Mutating a minibinder against a cowpea NAC domain protein

The target was NAC domain-containing protein 62-like isoform X1, from Vigna unguiculata.

Target sequence: MRIVGLGFRPTDEELVDFYLKHRLLGDDPRVRVMTDIDLCDVEPWEVPVMLAKSVIPFKDREWCFFSPVKLMSSNSKRFIRRTKSGFWKPTGKDRDVRSRDTNTVIGTKKTLVFKYGRASKGVNSDWFIYEYHALNFLESQDGSPSSFTSITFKN

Starting minibinder: GSDADVSVTPSLSRVGGRKELEIDVRALNDGARFNDATLQRVFDAIDAHPGAEDLRVLLFANDVENLIAFKALLERDLPAYLEDHDRRKAAAQ

Predicted starting complex, target first:
């Protein structure tokens, strides 16, 4: 028998309604143990190295952090998600995140794939993220994180 | 908190063609605390699963503060649990 370890796996509701909400409000130090990482500043494979020293144990090739969300311009609804080697592209439809107690929408869950290269000729990688947003928060005005991000590496 | 404020739920899963026993440890409210009783429930869940000795066992938690504290309890008690488990397996042959 091999006990591999202990991992952090809240539900989508818990991610939005507790972790992200309190990070945005700045009113609960318990959520500040999670690292802030700007997705534009790192390549996907750098994230596991950066989080290797986290007090939160991450297991099963899944890592979690808070990230700022940046619009291309004040009038754009497009987010900036480029790195030196590639970019994150939305895949599939956005999903609503609902409160279990009230059955109301409290946020959104986006799935993105990392593509090597640029633009329409990007090549799919095995790196994926789920990016969570609170319903009433779009972009931080002071550059502080405004999303919860879960990154995974699929074989 | 009380034992009723924490759930411990084992399940089988398959990741990359490998069978795994996942144990989901959940704080059910803000007062919940993972403690020695929680850890014993985890060990009991492993012991109750036939064939766990051939599996990867993964523990997951929803609450970051409890998770950090529980990691310390697990590191403290896991070696003795594994040694005792190996003795019980050998005695059953």
């Amino acid at each position: 028998m091999r006990i591999v370890g202990l991992g952090f796996r809240p539900t989508d509701e818990e991610l939005v309604d507790f972790y992200l909400k309190h990070r945005l409000l700045g009113d609960d130090p318990r959520v500040r143990v999670m690292t802030d990482i700007d997705l534009c500043d790192v390549e996907p494979w750098e994230v596991p190295v950066m989080l290797a020293k986290s007090v939160i144990p991450f297991k099963d090739r899944e890592w979690c952090f808070f990230s700022p969300v940046k619009l291309m311009s004040s009038n754009s609804k497009r987010f900036i998600r480029r790195t030196k080697s590639g970019f994150w592209k939305p895949t599939g439809k956005d999903r609503d995140v609902r409160s279990r107690d009230t059955n109301t929408v409290i946020g959104t869950k986006k799935t993105l794939v990392f593509k090597y290269g640029r633009a329409s000729k990007g090549v799919n990688s095995d790196w994926f993220i789920y990016e969570y947003h609170a319903l009433n928060f779009l972009e931080s005005q002071d550059g502080s994180p405004s999303s919860f991000t879960s990154i995974t590496f699929k074989n | 908190g009380s034992d009723a404020d924490v759930s411990v739920t084992p399940s089988l899963s398959r990741v990359g063609g490998r069978k795994e026993l996942e144990i989901d440890v959940r704080a059910l409210n803000d007062g919940a605390r993972f403690n020695d009783a929680t850890l014993q429930r985890v060990f009991d869940a492993i012991d109750a699963h036939p064939g766990a000795e051939d599996l990867r066992v993964l523990l997951f938690a929803n609450d970051v503060e409890n998770l950090i504290a529980f990691k310390a309890l697990l590191e403290r008690d896991l070696p003795a649990y594994l040694e005792d488990h190996d003795r019980r397996k050998a005695a059953a042959q």

All structures and outcomes here were computed, so they reflect predictions about the interface and not measured affinities.

1. A61Q changed a loop residue just after the binder's third strand, whose backbone had hydrogen-bonded to target G7 and R9. The mutant was a better predicted binder and became the best design so far. Q61 made no steady contact, but the strand slid by about two residues, so that binder E53 paired with target R2 and binder D54 formed a salt bridge to it. The gain probably came from this new register.

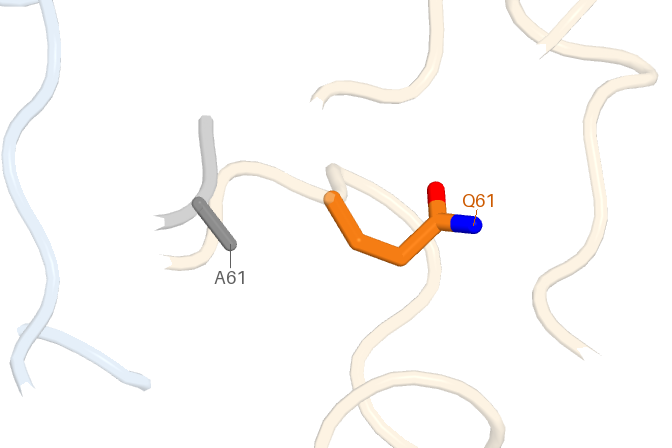
A61Q, with the old binder laid onto the new pose, the old side chain gray and the new one orange; target residues, blue in the close-ups, are too distant to appear here. Only one of the repeated predictions is pictured each time, with dashes for its possible hydrogen bonds; only those that persist from model to model count as bonds in the text.

2. V64P replaced a valine in the binder's second helix that had rested against target R32 and I56. The calculation strongly disfavored it. The proline lay against target R30 and V33 instead, and binder F60 lost target F8. Proline lacks a backbone NH and may have distorted this end of the helix.

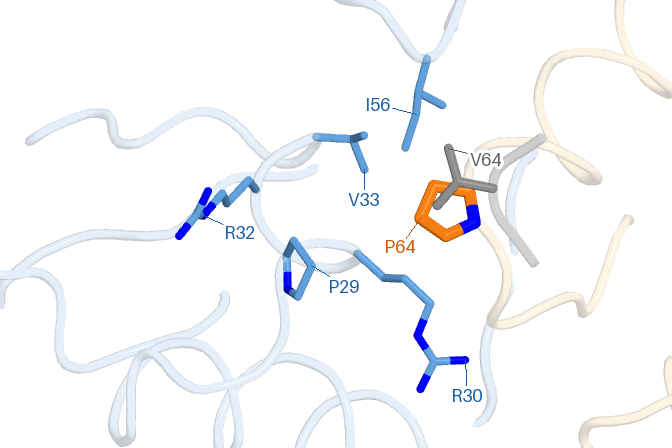
V64P with target P29, R30, R32, V33 and I56.

3. H85F altered the far end of the same helix, where the histidine had only grazed target M1. The predicted effect was strongly negative. The phenylalanine did pack against M1, while binder V64 lost target R32. The contacts offered no clear explanation for so large a drop.

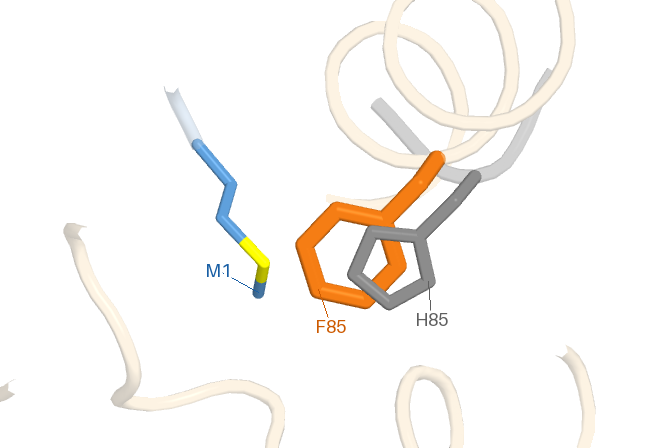
H85F beside target M1.

4. L55H fell in the binder's third strand, where the leucine had touched target M1 and made backbone hydrogen bonds to R2 and V4. This mutant ranked far lower than the best design so far. Histidine kept the pairing, reached target I3 and added a hydrogen bond to the R2 backbone, but binder A52 lost M1. A polar ring was probably a poor match for the greasy M1 and I3 side chains.

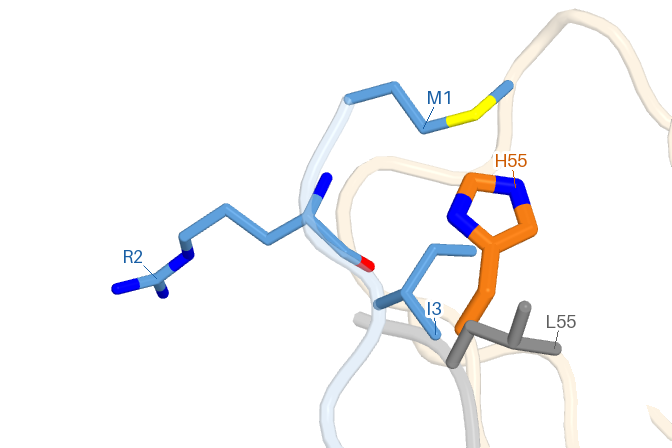
L55H with target M1, R2 and I3.

5. V57F enlarged a residue of that strand that had paired with the backbone of target G5 and G7 and leaned on L6. It was predicted to be very damaging. Phenylalanine kept those contacts and gained none, while binder A52 and V64 lost target M1 and R32, respectively. The ring may have been too bulky to sit beside L6 without disturbing the fit.

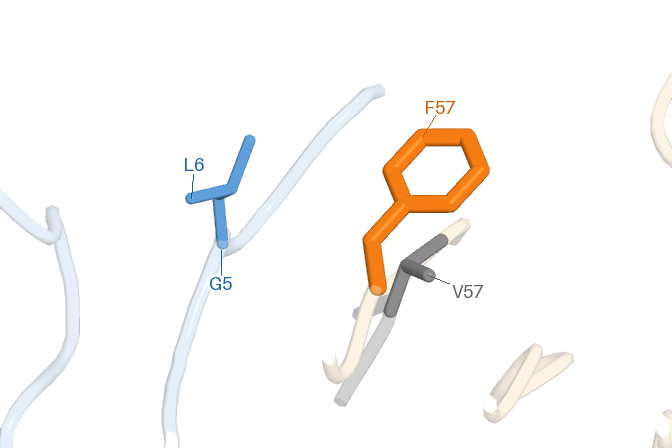
V57F next to target G5 and L6.

6. L59V shortened a binder strand residue that had packed against target L6 and hydrogen-bonded to the G7 backbone. The result was a much poorer predicted binder. Valine added a backbone bond to target R9 and touched F58, but no longer reached L6, which binder K71 also lost. Covering L6 seemed to matter more than extending the strand pairing.

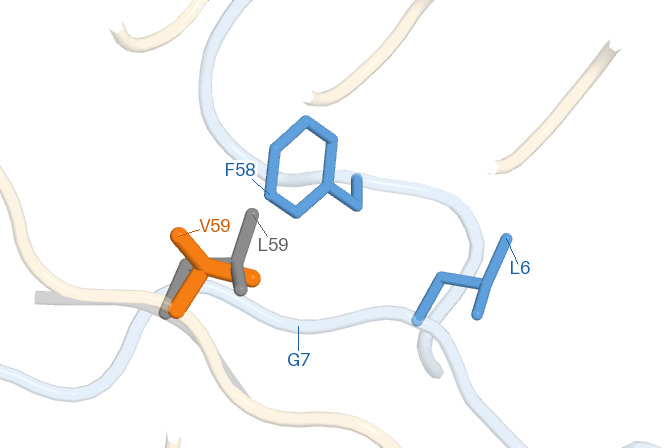
L59V among target L6, G7 and F58.

7. L58S put a small polar residue in the binder strand where leucine had lain across target G7 and R9. The mutant ranked far lower, and the complex could not be modelled with confidence, so no new contacts could be read. Glycine leaves room above the backbone, and serine was presumably too small to cover it.

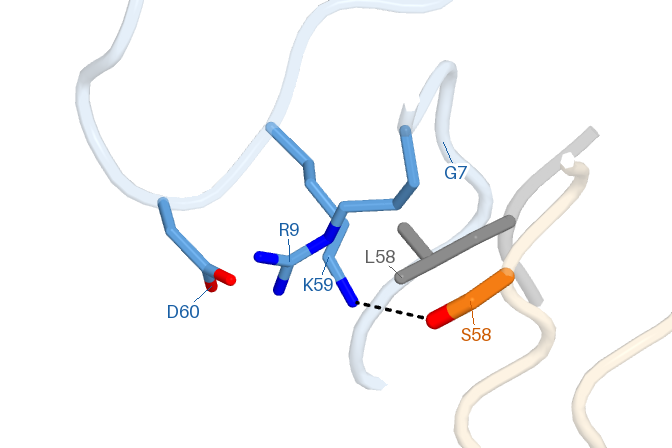
L58S with target G7, R9, K59 and D60.

8. L55V returned to the binder leucine that touched target M1 and paired with R2 and V4. The mutation was predicted to be tolerated, ranking about level, and was not carried forward. Valine preserved the backbone bonds and contacted both M1 and I3 of the target. Set against histidine, this suggested that aliphatic character counted for more here than exact length.

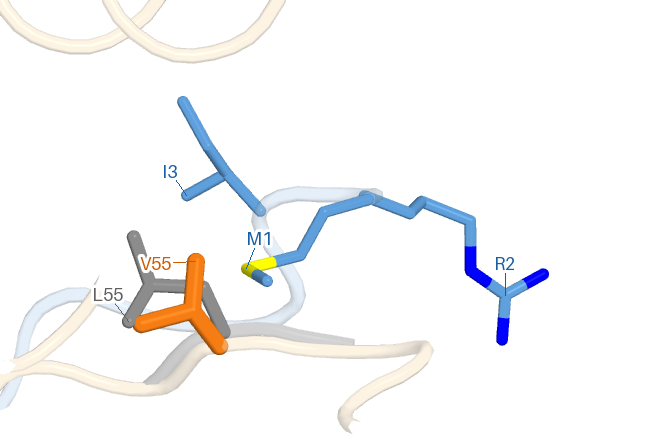
L55V with target M1, R2 and I3.

9. Q61F replaced the binder's loop glutamine, which had no lasting contact with the target. The calculation disfavored it. Phenylalanine packed against target L6 and restored the backbone bonds to G7 and R9 once made by alanine. The binder slid back toward its starting register and lost the salt bridge from its D54 to target R2, so the new hydrophobic contact apparently stabilized the less favorable alignment.

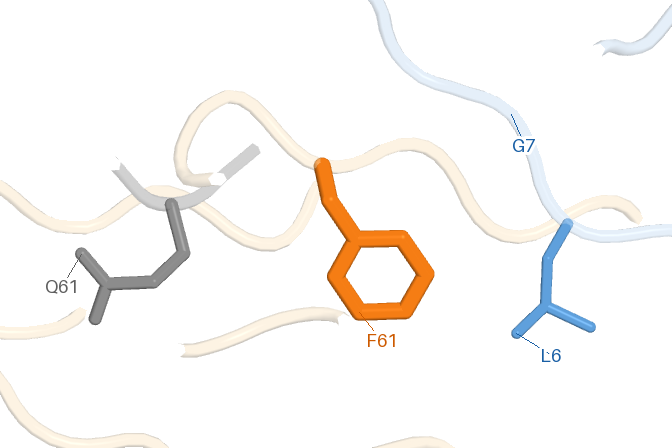
Q61F near target L6 and G7, with the old binder laid onto the new pose.

10. L58W placed a large aromatic at the binder strand position covering target G7 and R9. Its predicted effect was large and negative. Tryptophan kept those contacts and spread onto target F8, D60 and E62, while binder V64 lost target R32. The ring may have crowded the acidic side chains. With serine also disfavored, the site appeared to suit a medium-sized hydrophobic residue.

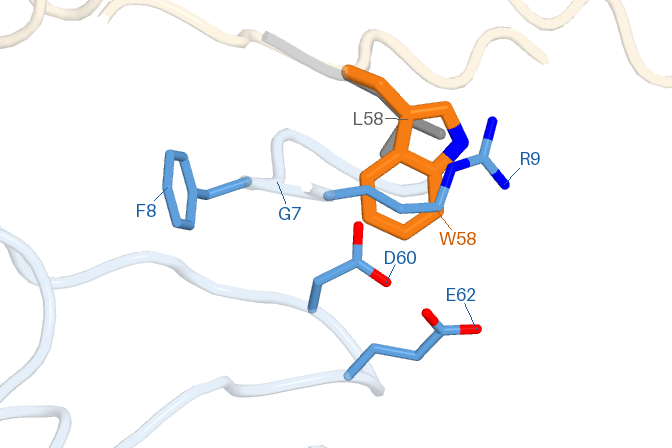
L58W with target G7, F8, R9, D60 and E62.

11. A52V added bulk in the loop before the binder's third strand, where alanine had contacted target M1. The mutant was a poorer predicted binder. Valine still touched M1, and the only gain was binder D54 packing against target R2. The contacts did not account for the decline, although a branched side chain may have suited this loop less well.

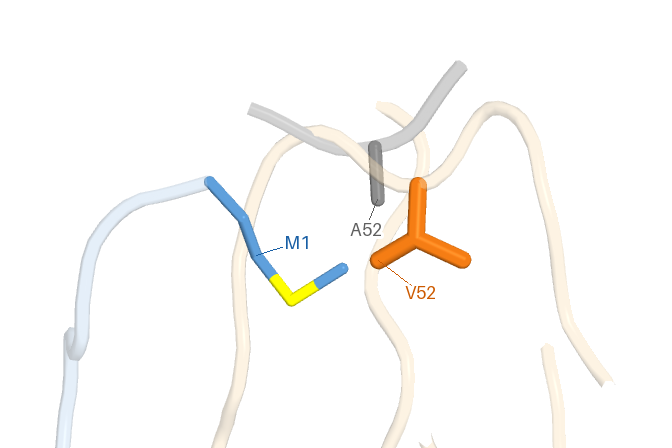
A52V beside target M1.

12. K71R exchanged a lysine in the binder's second helix that had lain along target L6 and F58 and hydrogen-bonded to the P57 backbone. It was predicted to be highly damaging. Arginine touched target L6 and P57 but lost the hydrogen bond and F58, and came close to the positive charge of target K59. Binder L59 also lost L6. Lysine's slimmer shape probably fitted this site in a way that the same charge alone could not reproduce.

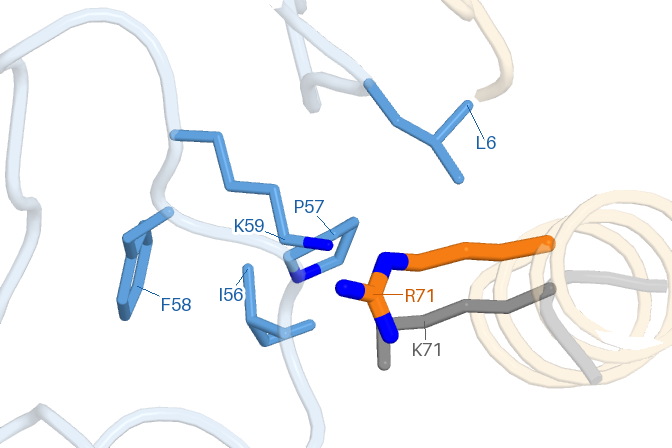
K71R with target L6, I56, P57, F58 and K59.

13. R18G removed an arginine from the binder's second strand that had sat near the like charge of target R2. The calculation disfavored this by a wide margin. Glycine made no stable contact, and the pose shifted, with binder V57 returning to target M1, R2 and I3 and binder D54 losing its salt bridge. Glycine is a poor strand former, and a loosened sheet may have outweighed any relief of repulsion.

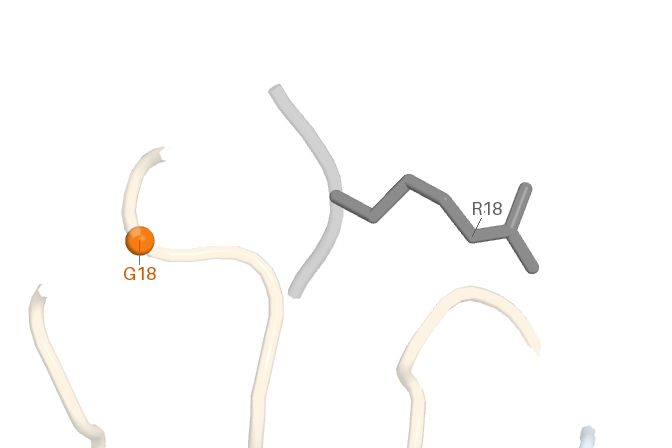
R18G, with the old binder laid onto the new pose and no target residue near enough to draw.

14. Q61M put a flexible hydrophobic side chain in place of the binder's loop glutamine, which had been clear of the target. This mutant ranked lower. Like phenylalanine, methionine settled against target L6 and paired with G7 and R9, and binder E53 lost its backbone bond to target R2. Alanine, phenylalanine and methionine all went with the earlier register, suggesting that polar glutamine helped by being ill suited to the spot beside L6.

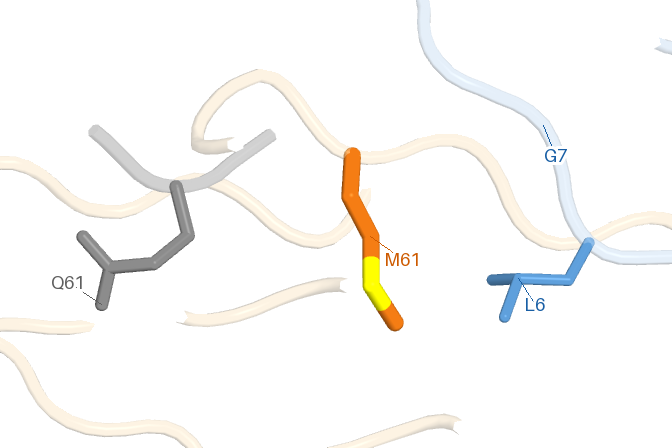
Q61M near target L6 and G7, with the old binder laid onto the new pose.

15. R56F replaced a binder strand arginine that had packed against target V4 and G5 and formed a salt bridge to D60, despite lying near R9 and R61. The predicted effect was severely negative. Phenylalanine contacted target V4, G5, D60 and R61 but could not form the ion pair. That salt bridge was probably worth more than the removal of the nearby like charges.

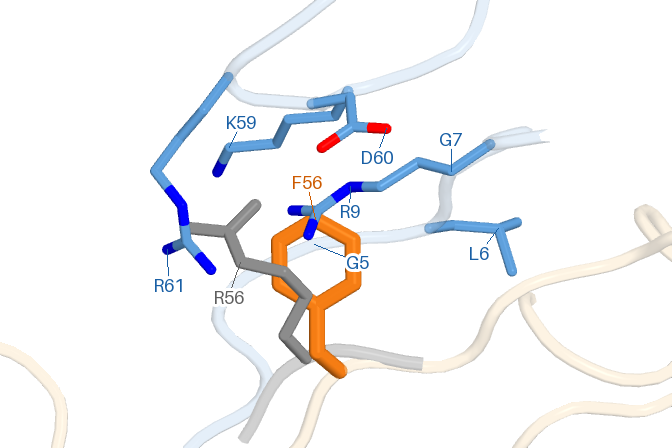
R56F with target G5, L6, G7, R9, K59, D60 and R61.

16. L55R introduced a charge at the binder leucine that touched target M1 and paired with R2 and V4. This made a far poorer predicted binder. Arginine retained those contacts, but binder A52 lost target M1 and binder E53 lost its backbone bond to target R2. As with histidine, a polar group seemed to unsettle a hydrophobic corner that accepted leucine or valine.

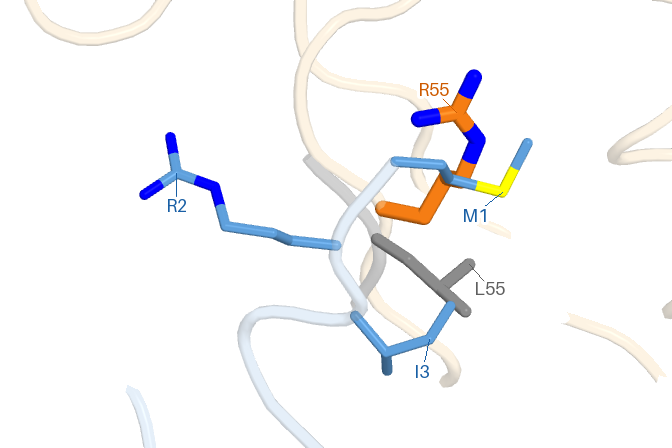
L55R with target M1, R2 and I3.

17. H49N changed a binder loop histidine that had only brushed target M1. The mutation was predicted to be advantageous and was kept. Asparagine was just as marginal at M1, but binder L59 gained a backbone bond to target R9, binder R26 also bonded to the R9 backbone, and binder R56 added a salt bridge to target E62. A few packing contacts were lost. The benefit was probably indirect, and its route was unclear.

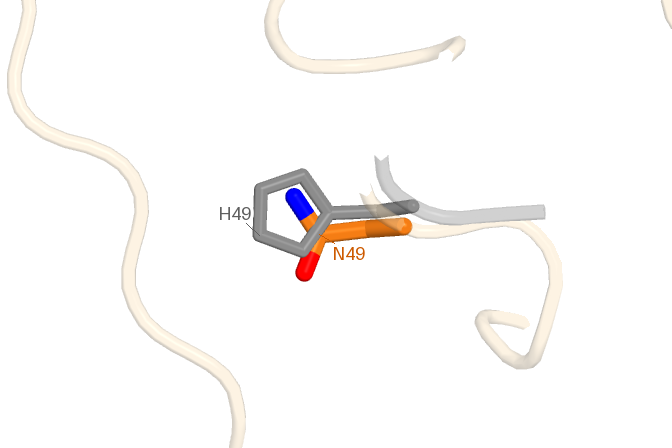
H49N, with no target residue close enough to be shown.

The best design overall carried H49N and A61Q. It ranked far higher than the start and had a confidently predicted interface.

Final minibinder: GSDADVSVTPSLSRVGGRKELEIDVRALNDGARFNDATLQRVFDAIDANPGAEDLRVLLFQNDVENLIAFKALLERDLPAYLEDHDRRKAAAQ

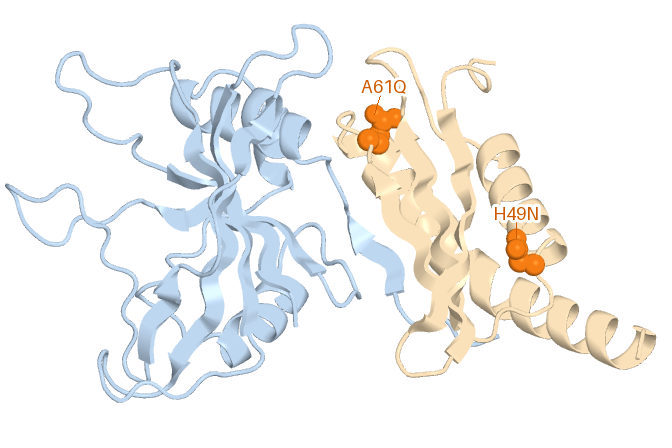
The whole final complex, with the target pale blue, the binder pale orange and the side chains that differ from the start as orange spheres.

The predictions favored a binder that paired a strand with the target's N-terminal stretch, running from binder E53 at target R2 to binder L59 at target G7 and R9. Along that strand they preferred leucine or valine at 55 for target M1 and I3, valine at 57 and leucine at 59 for target L6, and leucine at 58 over target G7 and R9. Binder R56 supplied salt bridges to target D60 and E62, and K71 from the second helix bonded to the target P57 backbone. Binder D54 paired with target R2 and binder F60 packed around target F8, P10 and Y19, though neither position was varied.

At the margins, the calculation favored glutamine at binder position 61, which seemed to set the register, along with asparagine at 49, alanine at 52 and histidine at 85. It disfavored histidine or arginine at 55, aromatics at 56, 57 and 58, shorter side chains at 58 and 59, and hydrophobic residues at 61. Glycine at 18, proline at 64 and even arginine at 71 were also predicted to be costly. Extra contacts from a bulkier side chain were no guide to a higher rank, and the predictions favored keeping the strand's register and close fit.